Designing a minibinder against a sigma-70 family RNA polymerase sigma factor

The site on this sigma-70 family RNA polymerase sigma factor mixes charged side chains, many of them acidic, with aliphatic and aromatic ones. A binder must cover the nonpolar surface without stripping water from charges that it cannot pair. All structures and binding effects described here, however plausible, are computed predictions rather than measurements.

Target sequence: MAQAMEKGRVIELLEYYKDIDGEVNIYRKIISDLTDQYYNPIGAIQCDGLPKGKNNISRQTENMALNIPDYVSGEIREYEAKVQQLQALKAQILQEVSRLKLKEKRIIFDFYMHNLKWEQVAVRNSYSERQCKNIRDTALETLSQRFEKNQIISQFKRIV

Starting binder: SEEERMKREFLRFLKKNDSRGAMRLIMRAERRNISPEFKRLFREFLRAMAKDESFDALIKKIQ

Computed backbone of the complex, before any changes:
Amino acid sequence: MAQAMEKGRVIELLEYYKDIDGEVNIYRKIISDLTDQYYNPIGAIQCDGLPKGKNNISRQTENMALNIPDYVSGEIREYEAKVQQLQALKAQILQEVSRLKLKEKRIIFDFYMHNLKWEQVAVRNSYSERQCKNIRDTALETLSQRFEKNQIISQFKRIV
Amino acid sequence: SEEERMKREFLRFLKKNDSRGAMRLIMRAERRNISPEFKRLFREFLRAMAKDESFDALIKKIQ
């Protein structure tokens, strides 16, 4: 029992797909901002006789970044984990949609991921609107089963 | 002010548990100069999102 994901949830995930990159970029920007906040430009080496070299410079920069408080480092790790989760989710949604039959994946991409209207979907795919909606229904049934069996997709929480 | 309007809109999204709306608001605001206070609120939202926690504490701070 419970071998299929709710169709409303499938649709939510398909529509969410296009938002993922923007969210990842926001997390990456906050990670960068937090790292820069604790970067110490005065800590840049100004000592006479400091060995020159790419390796020495890289180590000094890492040491300055290691002054990040534990609670900030924990926050950064939480964001990095979320980025990895979101990128994995995006990849899995794409993979499951890409495994649909050609006519099915075209219509799913056009309607849910590119937000085309049914009139546009019909023209692009050379079907009637009724035929496109029937193909969409078959595709959603397939995705309902596949998304449920896909642990990354089925275990993903909050989209709302 | 524009920032106060954004804060009210942000609060409405949080109360509705509309994290996608709140995230889109943050993406728009990122292109603008916003106060350190509002940046802190966004950071708290992002942390709650990363940890799959409720927005209850954040809502109380805004009200």
């Amino acid at each position: 029992m419970a071998q299929a994901m709710e169709k409303g949830r499938v649709i939510e995930l398909l529509e969410y797909y296009k938002d993922i990159d923007g969210e990842v970029n926001i997390y990456r920007k906050i990670i960068s901002d937090l790292t820069d906040q604790y970067y110490n430009p005065i800590g840049a080496i100004q000592c006479d006789g400091l060995p020159k070299g790419k390796n020495n410079i890289s180590r000094q920069t890492e040491n300055m970044a290691l002054n990040i408080p534990d609670y900030v480092s924990g926050e950064i790790r939480e964001y990095e984990a979320k980025v990895q989760q979101l990128q994995a989710l995006k990849a899995q949604i794409l993979q499951e949609v890409s495994r649909l039959k050609l006519k099915e994946k075209r219509i799913i991409f056009d309607f849910y991921m590119h937000n085309l209207k049914w009139e546009q979907v019909a023209v692009r795919n050379s079907y009637s609107e009724r035929q496109c909606k029937n193909i969409r229904d078959t595709a959603l049934e397939t995705l309902s089963q596949r998304f449920e069996k896909n642990q990354i997709i089925s275990q993903f929480k909050r989209i709302v | 002010s524009e920032e106060e309007r954004m804060k009210r809109e942000f609060l409405r999204f949080l109360k509705k548990n509309d994290s996608r709306g709140a995230m889109r608001l943050i993406m728009r605001a990122e292109r603008r100069n916003i106060s350190p206070e509002f940046k802190r609120l966004f950071r708290e939202f992002l942390r709650a999102m990363a940890k799959d926690e409720s927005f209850d504490a954040l809502i109380k701070k805004i009200q």

The 63-residue binder meets the target mainly through its second and third helices. Each candidate carries one binder mutation and is compared with the working design, the best found up to that point.

1. The first candidate changes L to H at position 46, where the helix 3 leucine rests against target I26 and Y27. Predicted affinity decreases sharply. No reliable binding pose emerges, possibly because a polar ring suits this nonpolar patch poorly.

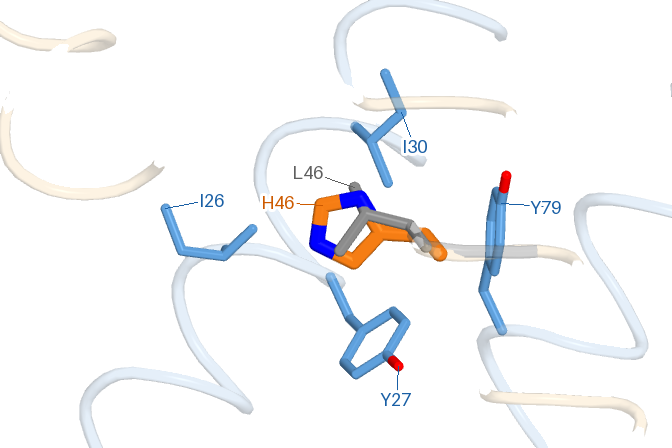
L to H at position 46, overlaid on the earlier pose near target I26, Y27, I30 and Y79, with the old side chain gray, the new one orange and target residues blue. Here and below, any dashes link polar atoms that lie close in one sampled model; the text counts only contacts that most of the models share.

2. In the loop after helix 3, D to Y at position 52 replaces an aspartate that forms a salt bridge with target K82. Predicted binding is improved, and the mutation enters the working design. Tyrosine hydrogen-bonds to target K82 and Q85 and lies against K157 and I159, apparently adding packing while preserving a polar link.

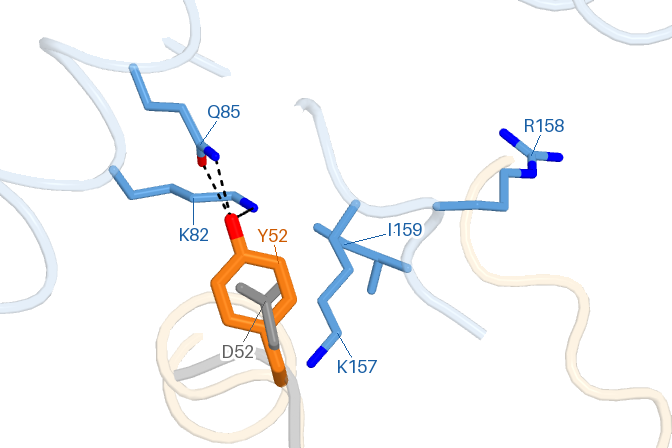
D to Y at position 52, with target K82, Q85, K157, R158 and I159.

3. On helix 2, E to L at position 30 alters a residue that touches target I26. The candidate scores below the working design. Leucine contacts target K29 instead, while binder M27 loses target E23 and binder A50 loses target Y79. Removing an acid near a lysine may cost more than the added hydrophobicity returns.

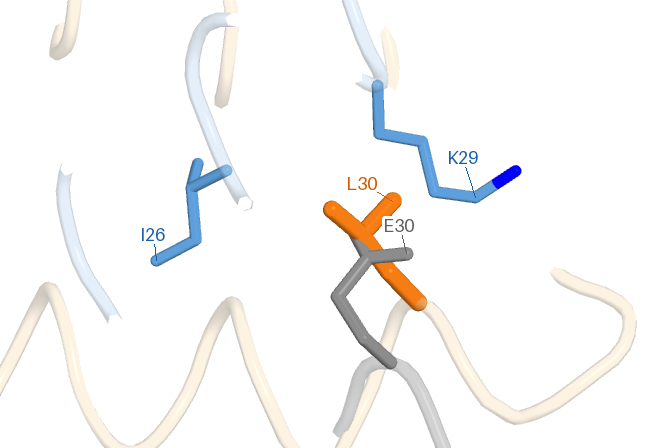
E to L at position 30, with target I26 and K29.

4. The mutation L to I at position 46 exchanges the leucine, now against target I26, Y27 and I30, for its isomer. Predicted binding is greatly reduced. The complex has no dependable pose, suggesting that hydrophobicity is not enough and that branching next to the backbone fits badly here.

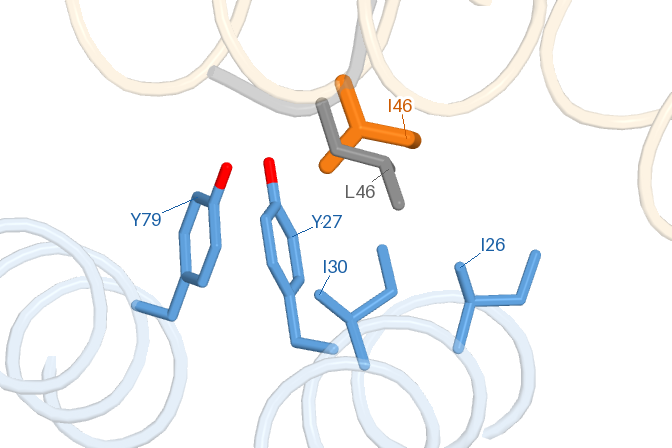
L to I at position 46, with target I26, Y27, I30 and Y79.

5. Next, L to K at position 46 puts a charge in place of the leucine touching target I26, Y27 and I30. Predicted binding is essentially unchanged, and leucine stays. The binder adopts a different pose, with lysine lying along target E23 and forming a salt bridge to it. The flexible side chain seems to compensate through a new partner, so this says little about its fit in the original arrangement.

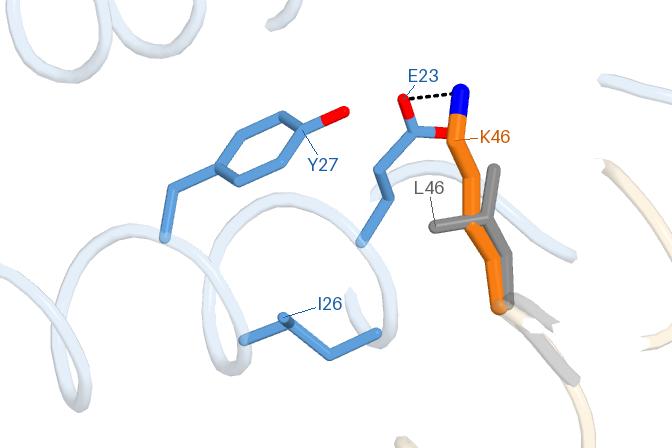
L to K at position 46, with the old binder overlaid on the new pose near target E23, I26 and Y27.

6. With Y substituted for A at position 50, a large ring replaces the helix 3 methyl group that meets target E78 and Y79. Predicted affinity decreases steeply. The binder cannot be placed with confidence, probably because the ring needs more room than is available.

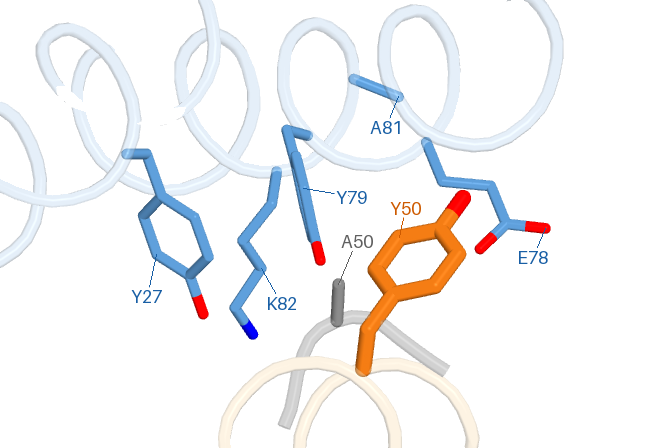
A to Y at position 50, with target Y27, E78, Y79, A81 and K82.

7. The same alanine, against target E78 and Y79, is changed from A to E at position 50. This candidate scores far below the working design. Again no trustworthy pose is found; a partly buried carboxylate beside target E78 would plausibly be both desolvated and repelled.

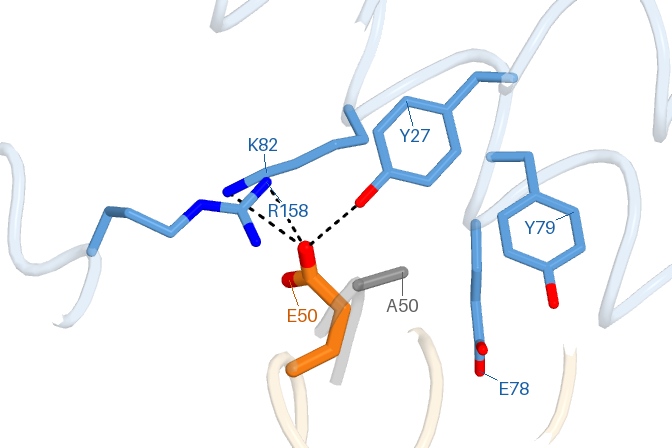
A to E at position 50, with target Y27, E78, Y79, K82 and R158.

8. The mutation K to R at position 51 exchanges one base for another on helix 3, where lysine touches target E78. Predicted affinity increases greatly, and this becomes the working design. Arginine keeps that contact and adds a salt bridge to E78, probably helped by its broad guanidinium group. Other shifts may contribute: binder S19 switches its hydrogen bond from the target I159 backbone to R158, binder R20 also meets R158, and binder L46 reaches target Y79.

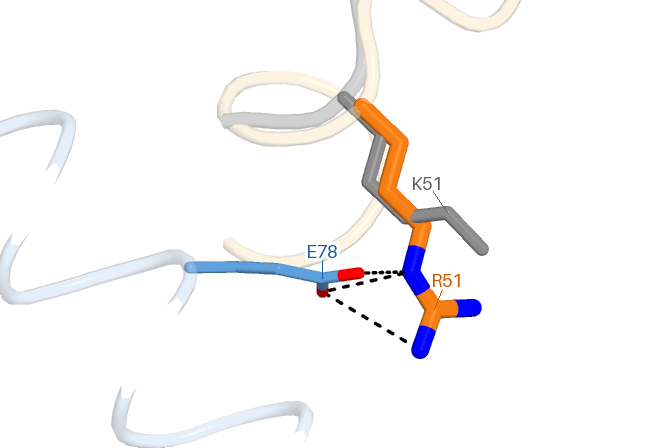
K to R at position 51, with target E78.

9. In this new background, E to L at position 30 is revisited, with the glutamate now resting on target K29. Predicted binding is strongly reduced. Leucine finds no lasting target contact, and binder M27 again loses target E23. Both results suggest that this position offers leucine little useful surface to bury.

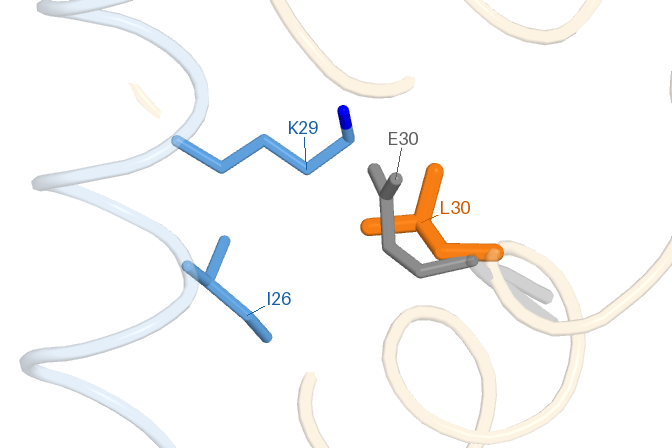
E to L at position 30, with target I26 and K29.

10. On helix 2, R to K at position 20 replaces an arginine that pairs with target D19 and lies against Y16 and the like-charged R158. The candidate scores far below the working design. Lysine keeps the salt bridge but loses the packing, and binder S19 no longer hydrogen-bonds to target R158. Arginine's flat end group evidently may matter beyond its charge.

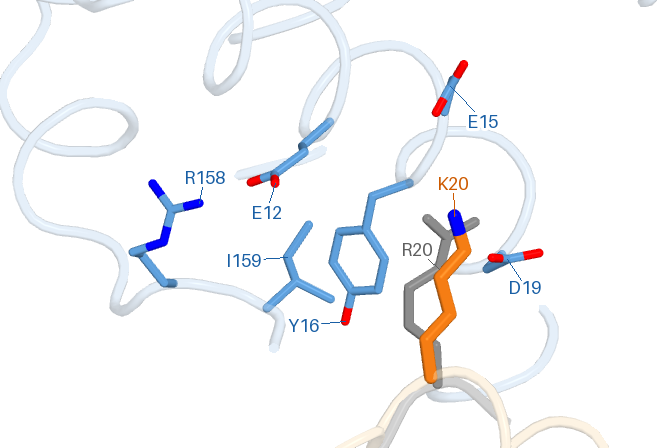
R to K at position 20, with target E12, E15, Y16, D19, R158 and I159.

11. The mutation R to E at position 43 reverses the charge of a helix 3 residue that covers target I30 and L34 and forms a salt bridge with E75. Predicted affinity decreases markedly. Glutamate only grazes target Y79, which binder L46 no longer reaches. Lost packing and repulsion from target E75 are likely causes.

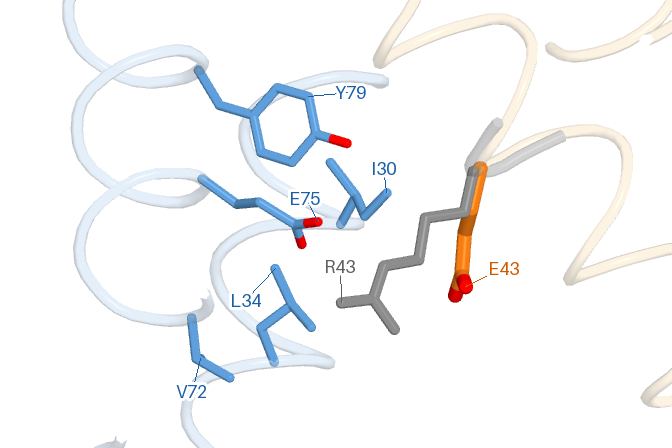
R to E at position 43, with target I30, L34, V72, E75 and Y79.

12. On helix 2, R to Y at position 24 replaces another salt-bridge partner of target D19. Predicted binding is much reduced. Tyrosine touches and hydrogen-bonds to D19, but a neutral hydroxyl appears a poor substitute for the charge. Binder M23, L46 and Y52 also lose their respective links to target Y27, Y79 and K82.

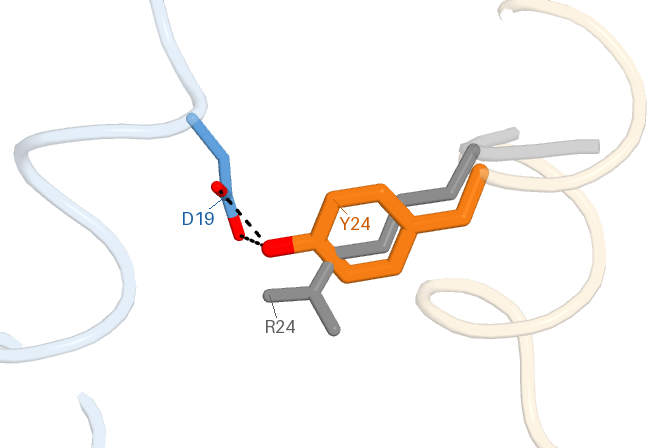
R to Y at position 24, with target D19.

13. The mutation Y to W at position 52 enlarges the ring that touches target K157 and hydrogen-bonds to K82 and Q85. The candidate scores below the working design. Tryptophan lies against target F156, K157 and R158 without those hydrogen bonds, suggesting that tyrosine's hydroxyl is worth more than extra surface. Binder S19 also loses its hydrogen bond to target R158, and binder R47 its salt bridge to target E75.

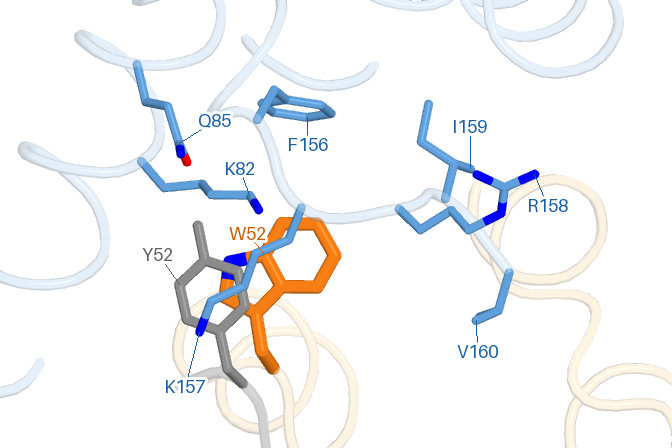
Y to W at position 52, with target K82, Q85, F156, K157, R158, I159 and V160.

14. With R to L at position 43, a nonpolar residue replaces the arginine spanning target I30, L34 and E75. Predicted affinity decreases substantially. Leucine retains only I30, and binder M23, L46 and Y52 lose their respective links to target I26, Y79 and K82. Together with the glutamate result, this suggests a need for both reach and positive charge.

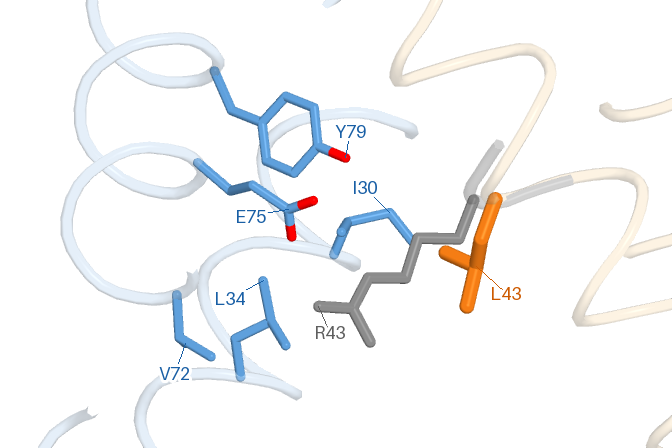
R to L at position 43, with target I30, L34, V72, E75 and Y79.

15. The mutation M to R at position 23 charges a helix 2 residue nestled against target E23, I26 and Y27. Predicted binding is severely reduced. No credible pose remains, perhaps because burying a guanidinium costs more than the nearby acid can repay.

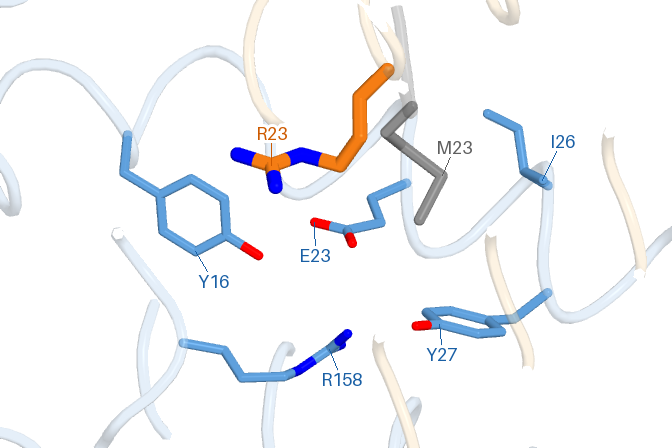
M to R at position 23, with target Y16, E23, I26, Y27 and R158.

16. On helix 3, R to M at position 47 neutralizes a residue that lies along target E75 and forms a salt bridge with it. The candidate scores far below the working design. Methionine touches target E75 and Y79, but this packing apparently cannot replace the ion pair. Binder S19 and R20 also lose their hold on target R158.

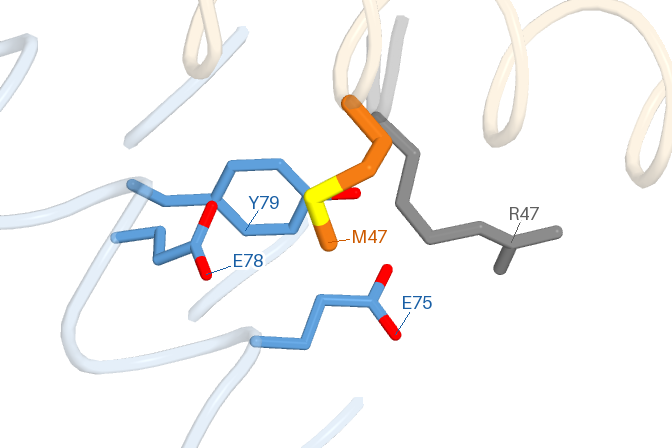
R to M at position 47, with target E75, E78 and Y79.

17. The mutation A to V at position 50 adds two methyl groups to an alanine now touching target Y79. Predicted affinity increases, and valine joins the working design. It contacts target Y27, E78, Y79 and K82, although binder R20 loses target R158. Valine probably fills the space without tyrosine's bulk or glutamate's charge.

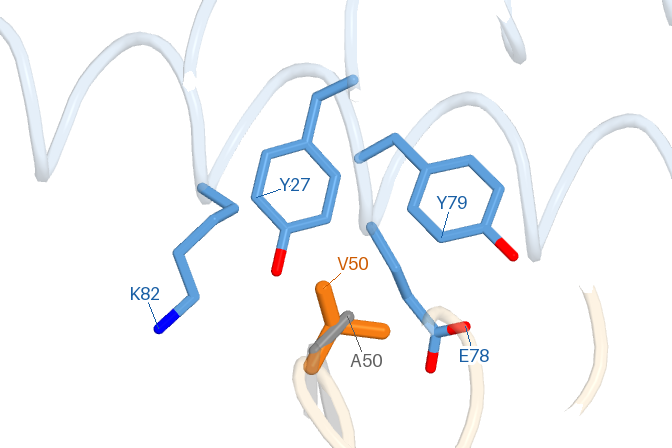
A to V at position 50, with target Y27, E78, Y79 and K82.

18. In a binder loop, N to L at position 17 alters a residue that only brushes target V160. Predicted binding is about the same, and asparagine is retained. Leucine makes equally faint contact, consistent with a position on the fringe of the interface.

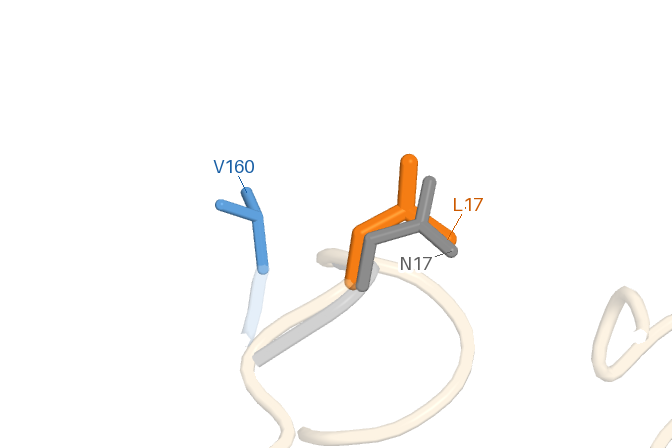
N to L at position 17, with target V160.

The best design overall is candidate 17, combining D to Y at position 52, K to R at position 51 and A to V at position 50. Its interface is modelled with confidence, and its predicted binding is greatly improved over the start.

Final binder: SEEERMKREFLRFLKKNDSRGAMRLIMRAERRNISPEFKRLFREFLRAMVRYESFDALIKKIQ

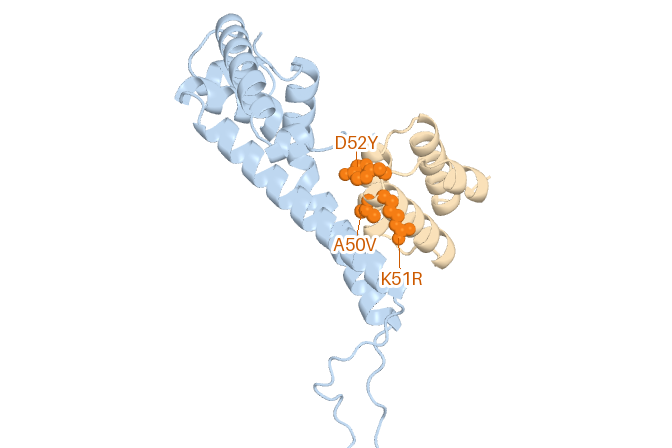
The whole final complex, with the target pale blue, the binder pale orange and side chains that differ from the start as orange spheres.

The predictions favor a closely fitted nonpolar core flanked by arginines. Binder M23 and L46 cover the target patch formed by I26, Y27, I30 and Y79, supported by binder I26 and M27, which are not varied here. Position 50 favors a small hydrophobic residue, with valine the best tried. Around this core, arginine is preferred at binder positions 20 and 24 for target D19, at 43 and 47 for target E75, and at 51 for target E78. Binder position 52 favors tyrosine, which offers both packing and a hydrogen bond to target K82.

The predictions argue against a large ring or an acid at binder position 50, arginine at 23, leucine at 30 and replacing the arginines with neutral or acidic residues. Even conservative exchanges, such as isoleucine at 46 or lysine at 20, are strongly disfavored, suggesting that this target reads side-chain shape as well as charge and hydrophobicity.